# Side-chain variants of a minibinder against a bacterial CheW-like protein

The site on this bacterial CheW-like domain-containing protein mixes nonpolar side chains with exposed backbone groups across loops, strands and a helix. A binder must cover the nonpolar surface without stranding polar groups that would otherwise hydrogen-bond to water.

Target sequence: MSETTLDQLLARRSEAGQEIVNVDEKTVKLVIFEIGPQRFAFHGEHIREILAQADVFFVPGCPPSLEGVINVRGDIESVIRLHEMLHLPVDDSTSSPLILLGRGGGISSGIRVDRVVEVADVTQGSIQPPPVTLSEHMRPLVLGVLRFQEVPVTLLDLDRIFTDYARGLG

Starting 82-residue minibinder: NIRRLIRVLKFLKKILESMIKNGSDEYKEYLIESFEELAEETEDEEVKIRLKIIRSFLKKGQYHLALQFLESFIKKLEEELQ

This is the structural model for those sequences.
């Protein structure tokens, strides 16, 4: 075996090692949804169920962020709206509104959304840090931002949202 | 009678508030049982439903939500009394 052949084999092995590192990028599942014209996401592991047709029992006298309750196979769940917490304009909910049944911060609750865009696996590297231009109220609620199908999506922190809601901050 | 119900609900509310403040579940079963008994005593379906909602969140250990529903119910009853 010539010395030149061995050197060539070692060089090829080094190049293959570098390429292998590039193919191991992790993905994360996101539930991408809309409230009004804005797109948000939660980590899919925090979303137990997407409810398309649920009879909400409206409870008058509760704060606007607490829409009411639903019965999910005999289990009573709250339904909350994120408009006040996210400083979103209150709009007419004429779209096909859905409920994301989530778990975070040690509690379970439904979240009213206008539409589910997609449940998608995205690369972790495609999720950018929260922009420095975020308002003060949004900073603690945002885990990151990404573009999905060329549209910006804000990745929200469900644990923080539910923890804040549980302490009456919602 | 509405006045008695309000007094009982306010007593249960103080216990629930104490559990939230102290991070304790010491009276969890007492509260669950109390709301169950109240719901069984009434023939008014709206009252029964509201009491069952509060009990359900107590059973889940979601005390702040139980408190929100309880405060809303007490407020409604006080408005009806006036």
């Amino acid at each position: 075996m010539s010395e030149t052949t061995l050197d060539q084999l070692l060089a090829r092995r080094s190049e293959a090692g570098q390429e292998i590192v590039n193919v191991d990028e992790k993905t994360v599942k996101l539930v991408i949804f809309e409230i009004g014209p804005q797109r948000f996401a939660f980590h899919g592991e925090h979303i137990r169920e997407i409810l398309a047709q649920a009879d909400v029992f409206f409870v008058p006298g509760c704060p606007p962020s607490l829409e009411g309750v639903i019965n999910v196979r005999g289990d009573i769940e709250s339904v909350i709206r994120l408009h006040e917490m996210l400083h979103l304009p209150v709009d007419d909910s004429t779209s096909s509104p859905l409920i994301l049944l989530g778990r975070g911060g040690g509690i379970s609750s439904g979240i009213r959304v206008d539409r589910v865009v997609e449940v998608a696996d995205v690369t972790q590297g495609s999720i950018q840090p929260p922009p420095v231009t975020l308002s003060e109220h949004m900073r603690p609620l945002v885990l990151g931002v990404l573009r999905f199908q060329e549209v910006p999506v804000t990745l929200l922190d469900l644990d923080r949202i539910f923890t804040d809601y549980a302490r009456g901050l919602g | 009678n509405i006045r008695r119900l309000i007094r009982v609900l306010k007593f249960l509310k103080k216990i629930l508030e104490s559990m939230i403040k102290n991070g304790s579940d010491e009276y969890k079963e007492y509260l669950i049982e109390s709301f169950e008994e109240l719901a069984e005593e009434t023939e008014d379906e709206e009252v029964k439903i509201r009491l069952k909602i509060i009990r359900s969140f107590l059973k889940k250990g979601q005390y702040h939500l139980a408190l929100q529903f309880l405060e809303s119910f007490i407020k409604k009853l006080e408005e009806e009394l006036q």

Every structure and binding outcome here comes from computation rather than experiment. Each variant mutates the baseline, the best binder so far, and is compared with it.

## 1. Positions 68 and 72

Glutamine 68 is mutated to isoleucine and serine 72 to alanine, both in binder helix 4. The original residues hydrogen-bond to target Tyr165 and the Pro60 backbone, respectively. Applied to this binder, the pair is predicted to be highly beneficial and is carried forward. Ile68 meets target Pro63 and Leu169, and Ala72 meets Gly61, suggesting that nonpolar coverage outweighs the lost hydrogen bonds.

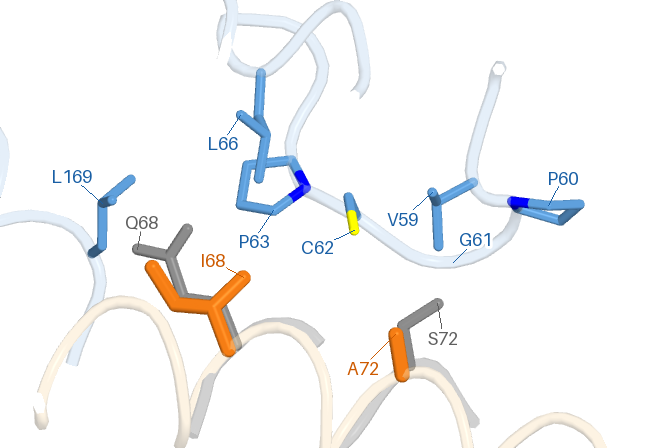
Glutamine 68 to isoleucine and serine 72 to alanine, with old side chains gray, new ones orange, and target residues including Gly61, Pro63 and Leu169 blue. Dashes in these pictures mark polar contacts in a single prediction; some don't hold up in repeat predictions, and the text doesn't count them.

## 2. Positions 50 and 72

Arginine 50 changes to glutamine and alanine 72 to glycine. Arg50, in binder helix 3, contacts target Val59 and hydrogen-bonds to the Pro60 backbone; Ala72 touches target Gly61. Modelled binding is far looser, so the baseline stands. No reliable complex emerges, leaving the cause unresolved.

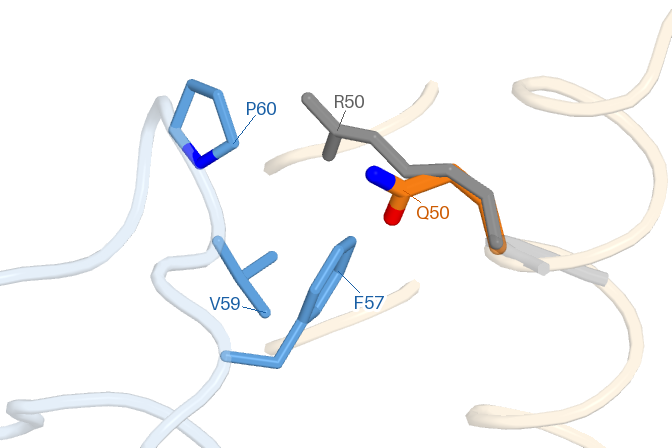
Arginine 50 to glutamine beside target Phe57, Val59 and Pro60.

## 3. Positions 57 and 62

Phenylalanine 57 changes to isoleucine and glutamine 62 to glutamate. Binder Phe57 covers target Val69, Ile76, Glu77 and Ser78, while Gln62, in a binder loop, contacts target Ile107 and hydrogen-bonds to the Ser108 backbone. If both mutations are applied, binding is expected to fall sharply, and neither is kept. The binder cannot be placed confidently; a negative charge near the target backbone may contribute.

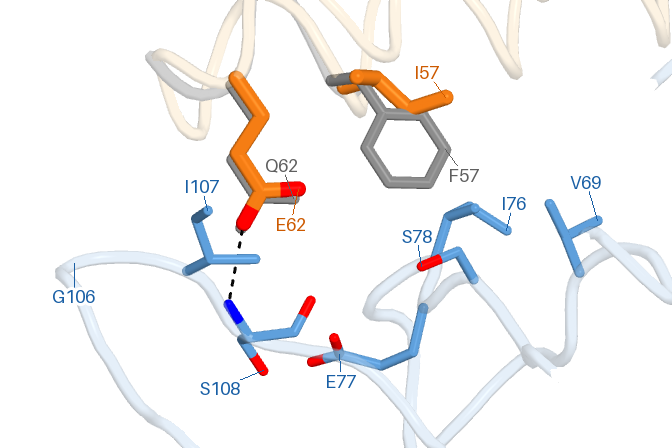
Phenylalanine 57 to isoleucine and glutamine 62 to glutamate, with target Ile76, Ile107 and Ser108.

## 4. Positions 69 and 72

Phenylalanine 69 changes to glutamine and alanine 72 to phenylalanine. Phe69 sits against target Val59, Cys62, Leu66 and Val69, and Ala72 against Gly61. The pair is predicted to be strongly detrimental and is dropped. No dependable pose results, plausibly because glutamine suits the nonpolar patch poorly or the new ring crowds the target loop.

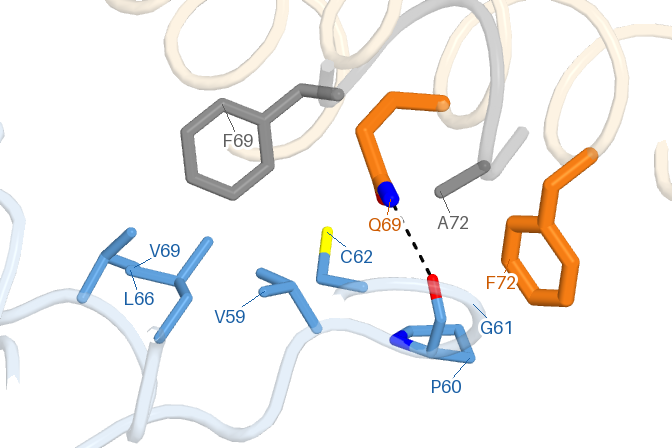
Phenylalanine 69 to glutamine and alanine 72 to phenylalanine, with target Val59, Gly61 and Leu66.

## 5. Positions 57 and 62

Phenylalanine 57 changes to glutamine and glutamine 62 to methionine, replacing contacts around target Ile76 and Ile107, respectively. This variant is modelled to bind much like the baseline, which stays. Gln57 hydrogen-bonds to the target Ile76 backbone, and Met62 lies against target Ile107 and Ser108. Neither original side chain seems indispensable when other contacts take over.

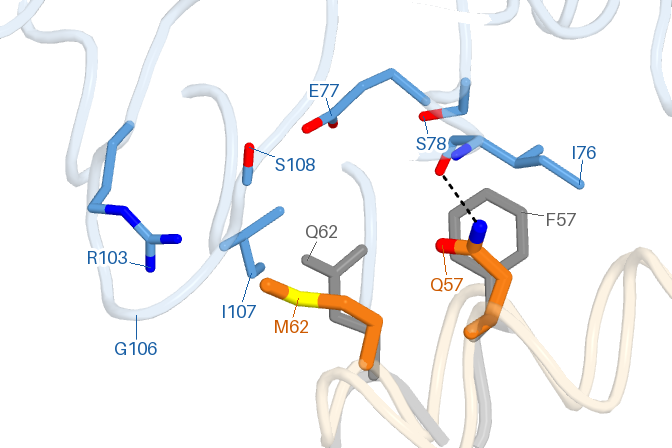
Phenylalanine 57 to glutamine and glutamine 62 to methionine, with target Ile76, Ile107 and Ser108.

## 6. Positions 50 and 69

Arginine 50 changes to leucine and phenylalanine 69 to histidine. Both originals touch target Val59, with Phe69 also covering the patch around target Leu66. With these mutations, predicted binding drops steeply, and the baseline holds. The bound arrangement is uncertain, but leucine cannot supply arginine's hydrogen bond, and histidine may be too polar for the patch.

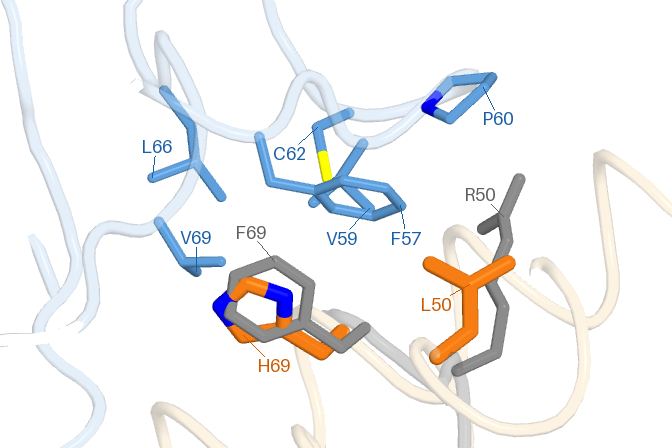
Arginine 50 to leucine and phenylalanine 69 to histidine, with target Val59, Pro60 and Leu66.

## 7. Positions 50 and 71

Arginine 50 changes to histidine and glutamate 71 to asparagine. Arg50 engages target Val59 and Pro60; Glu71 has no persistent target partner. The pair is predicted to be roughly neutral and is not adopted. His50 grazes target Phe57 and Val59, Asn71 remains unengaged, and binder Ile68 gains target Cys62. Arginine's hydrogen bond thus appears dispensable in this combination.

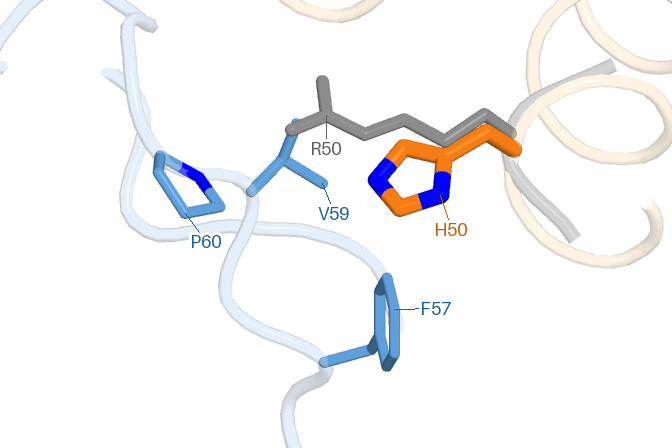
Arginine 50 to histidine beside target Phe57, Val59 and Pro60.

## 8. Positions 64 and 68

Histidine 64 changes to isoleucine and isoleucine 68 to phenylalanine. His64 touches target Ala166, and Ile68 touches target Pro63 and Leu169. Computed binding is much looser, leaving the baseline unchanged. Ile64 makes only glancing contact. Phe68 adds target Cys62 and Leu66, but binder Arg50 loses its grip and Phe69 loses target Cys62, so the larger ring may displace its neighbours.

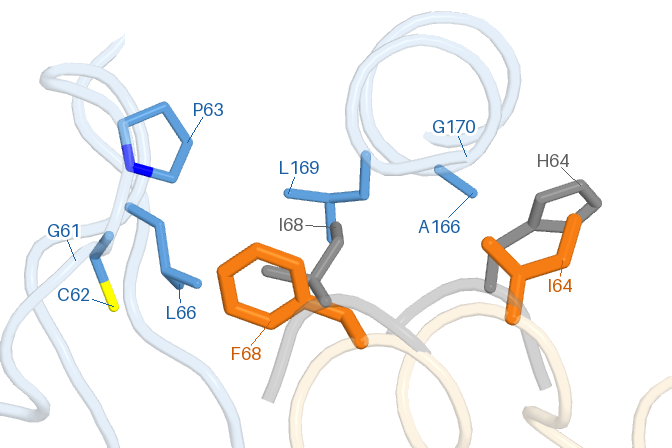
Histidine 64 to isoleucine and isoleucine 68 to phenylalanine, with target Pro63, Ala166 and Leu169.

## 9. Positions 50 and 57

Arginine 50 changes to glutamine and phenylalanine 57 to tryptophan, altering contacts with the target's Pro60 loop and Ile76 strand. If both are applied, binding is expected to fall substantially, so they are discarded. No trustworthy complex results. Gln50, shared with variant 2, is a suspect, although neither variant isolates it.

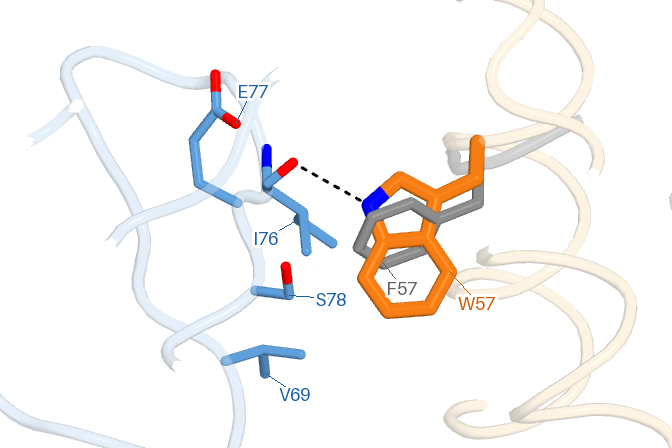
Phenylalanine 57 to tryptophan beside target Val69, Ile76, Glu77 and Ser78.

## 10. Positions 57 and 71

Phenylalanine 57 changes to glutamate and glutamate 71 to lysine. The ring covers the target's Ile76 strand, whereas Glu71 lacks stable target contacts. The pair is predicted to be beneficial and enters the baseline. Glu57 only brushes target Ser78, and Lys71 finds no steady partner. However, binder Ile53 gains target Ile76 and Phe69 gains target Ser78, suggesting that removing the ring lets neighbours settle closer.

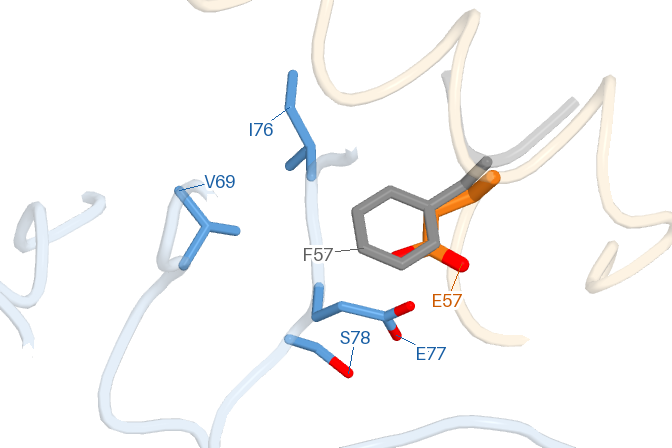
Phenylalanine 57 to glutamate beside target Ile76, Glu77 and Ser78.

## 11. Positions 60 and 64

Lysine 60 changes to asparagine and histidine 64 to tyrosine. Lys60 forms a salt bridge with target Glu77 and hydrogen-bonds to the Ile76 backbone; His64 touches target Ala166. The variant is modelled to bind far more loosely and is set aside. Tyr64 adds target Arg167, but Asn60 loses both polar interactions, probably for lack of length and charge.

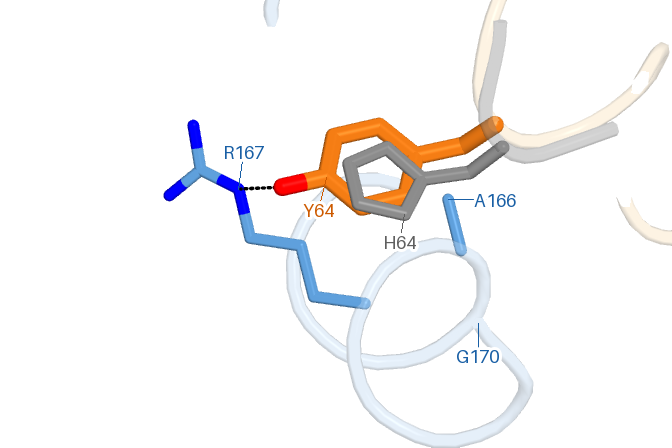
Histidine 64 to tyrosine beside target Ala166, Arg167 and Gly170.

## 12. Positions 65 and 72

Leucine 65 changes to phenylalanine and alanine 72 to glycine. Leu65 skims target Ser78, Ile107 and Tyr165, while Ala72 now contacts target Gly61 and Cys62. With both applied, predicted binding rises, giving a new baseline. Phe65 engages leucine's partners firmly and adds target Ile80 and Ala166, whereas Gly72 makes only light contact. The ring plausibly occupies underfilled space, though its effect is not isolated.

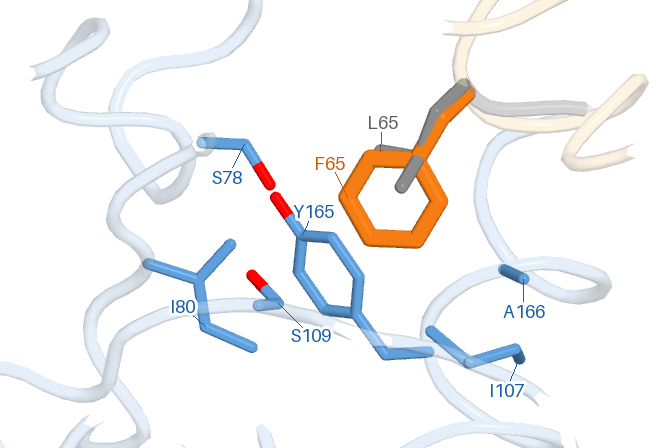
Leucine 65 to phenylalanine among target Ser78, Ile80, Ile107 and Tyr165.

## 13. Positions 62 and 68

Glutamine 62 changes to asparagine and isoleucine 68 to proline. Gln62 engages target Ile107 and Ser108, and Ile68 target Pro63 and Leu169. The pair is predicted to be severely detrimental and is dropped. No reliable pose is available, but proline may distort helix 4, and asparagine may not reach the target backbone.

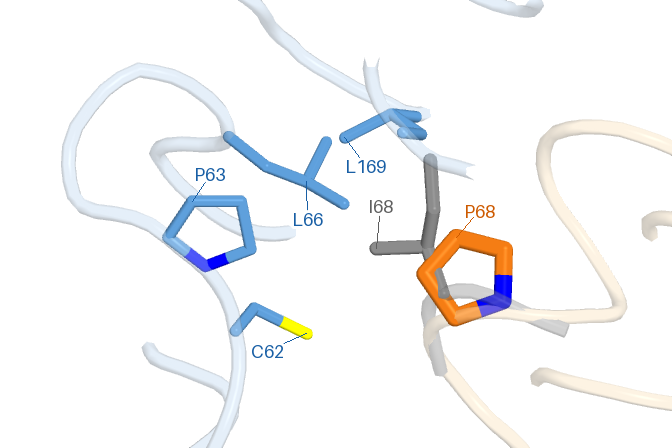
Isoleucine 68 to proline beside target Pro63 and Leu169.

## 14. Positions 50 and 69

Arginine 50 changes to alanine and phenylalanine 69 to isoleucine. Arg50 holds target Val59 and Pro60; Phe69 spans target Val59, Cys62, Leu66, Val69 and Ser78. Modelled binding is much weaker, so the baseline remains. Ala50 disengages and Ile69 retains only target Leu66, suggesting that the smaller residues leave the interface underfilled.

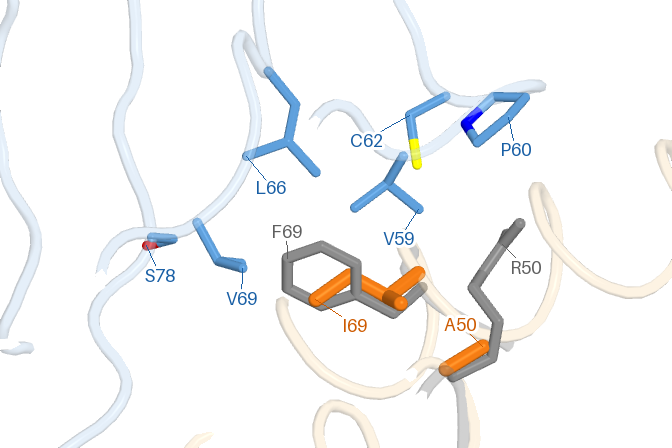
Arginine 50 to alanine and phenylalanine 69 to isoleucine, with target Val59, Pro60 and Leu66.

## 15. Positions 62 and 65

Glutamine 62 changes to serine and phenylalanine 65 to methionine. Gln62 hydrogen-bonds to target Ser108, and Phe65 bridges the target's strands and helix. If both are applied, binding is expected to decline steeply, and neither is retained. Ser62 loses the hydrogen bond and Met65 keeps only target Tyr165, so reduced reach and coverage may both matter.

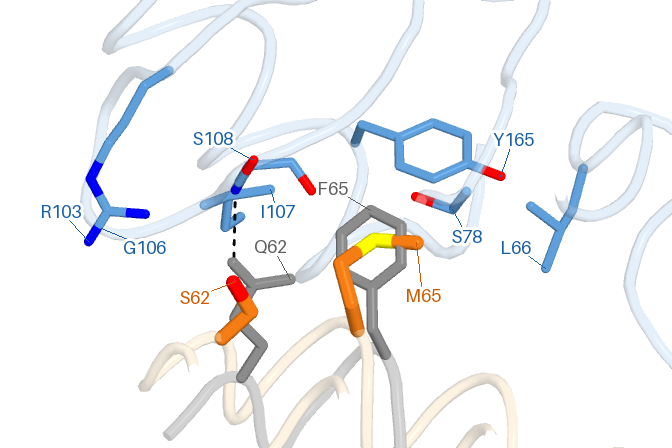
Glutamine 62 to serine and phenylalanine 65 to methionine, with target Ile107, Ser108 and Tyr165.

## 16. Positions 49 and 69

Isoleucine 49 changes to threonine and phenylalanine 69 to leucine. Ile49 touches target Phe57, and Phe69 covers the target's Leu66 patch. The pair is predicted to be strongly detrimental, and the baseline stands. Thr49 preserves its contact, but Leu69 keeps only target Val59 and Leu66, suggesting that hydrophobicity alone cannot replace the ring.

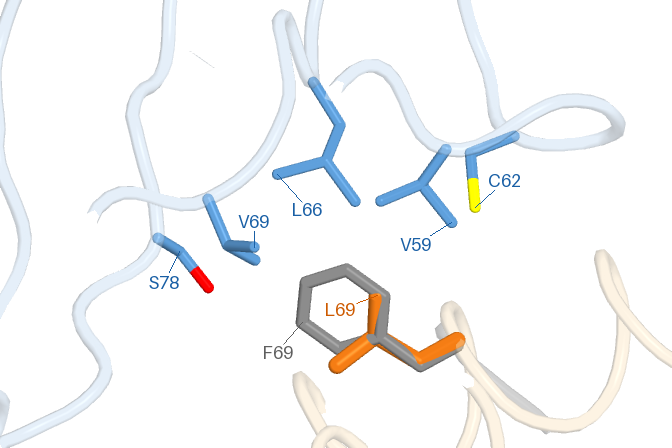
Phenylalanine 69 to leucine among target Val59, Cys62, Leu66 and Val69.

## 17. Positions 68 and 76

Isoleucine 68 changes to valine and lysine 76 to valine. Ile68 touches target Pro63 and Leu169, and Lys76 target Pro60. This variant is modelled to bind more tightly and becomes the baseline. Both valines keep those partners, so their own contacts do not explain the gain. A subtle repositioning may contribute, since binder Ser56 now hydrogen-bonds to the target Ile76 backbone and Phe65 reaches target Leu169.

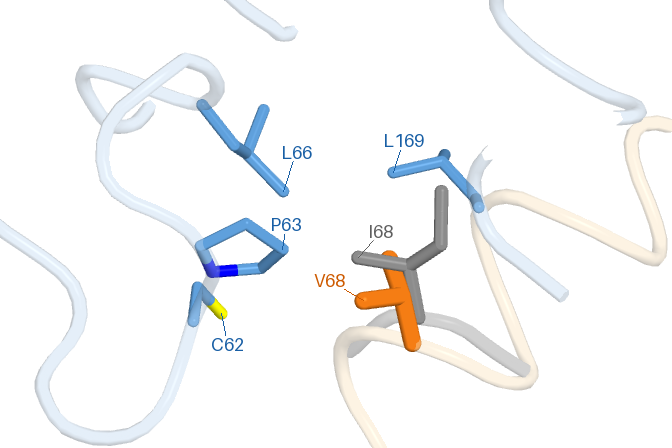
Isoleucine 68 to valine beside target Pro63 and Leu169.

## 18. Positions 47 and 69

Valine 47 changes to threonine and phenylalanine 69 to valine. Val47 has no regular target contact, while Phe69 fills the target's Leu66 patch. With both applied, predicted binding falls sharply, and the variant is discarded. Thr47 stays unengaged, Val69 scarcely reaches the patch, and binder Arg50 loses its hydrogen bond, making the missing ring the likelier cause.

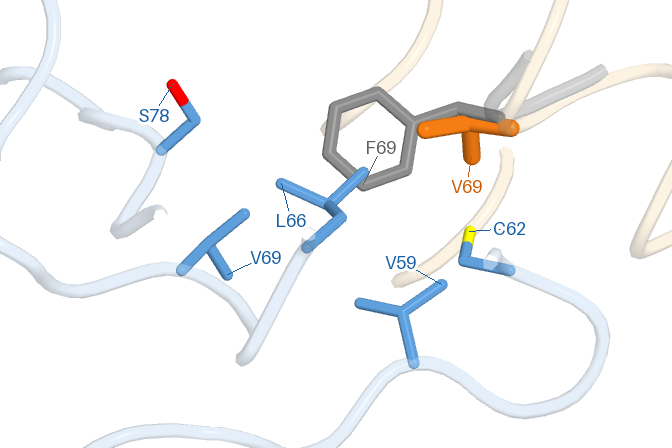
Phenylalanine 69 to valine among target Val59, Cys62 and Leu66.

## What the predictions favor

Variant 17 is best overall, incorporating the mutations of variants 1, 10 and 12 except where later replaced. It has a confidently modelled interface and far better predicted binding than the start.

Final sequence: NIRRLIRVLKFLKKILESMIKNGSDEYKEYLIESFEELAEETEDEEVKIRLKIIRSELKKGQYHFALVFLKGFIKVLEEELQ

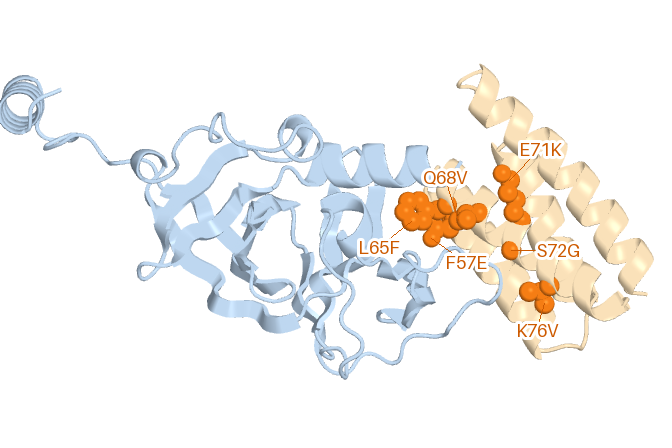
The final complex, with the target pale blue, the binder pale orange, and side chains that differ from the start as orange spheres.

The predictions favor two aromatic anchors on binder helix 4: Phe69 against target Val59, Cys62, Leu66 and Val69, and Phe65 between target Ile107 and Tyr165. Compact residues suit the surrounding binder positions, with valine at 68 and 76 and glycine or alanine at 72. On helix 3, Ile49 and Ile53 extend the nonpolar coverage, while binder position 57 needs no ring.

Long polar side chains complete the favored interface. Binder Arg50, Lys60 and Gln62 reach the target backbone, and Lys60 also pairs with target Glu77, although histidine at 50 and methionine at 62 are tolerated in the combinations tried.

The predictions argue against smaller or polar residues at 69, phenylalanine or proline at 68, bulk at 72, and shortening at 60 or 62. Because every variant pairs two mutations, these single-position preferences remain inferences, best supported at position 69.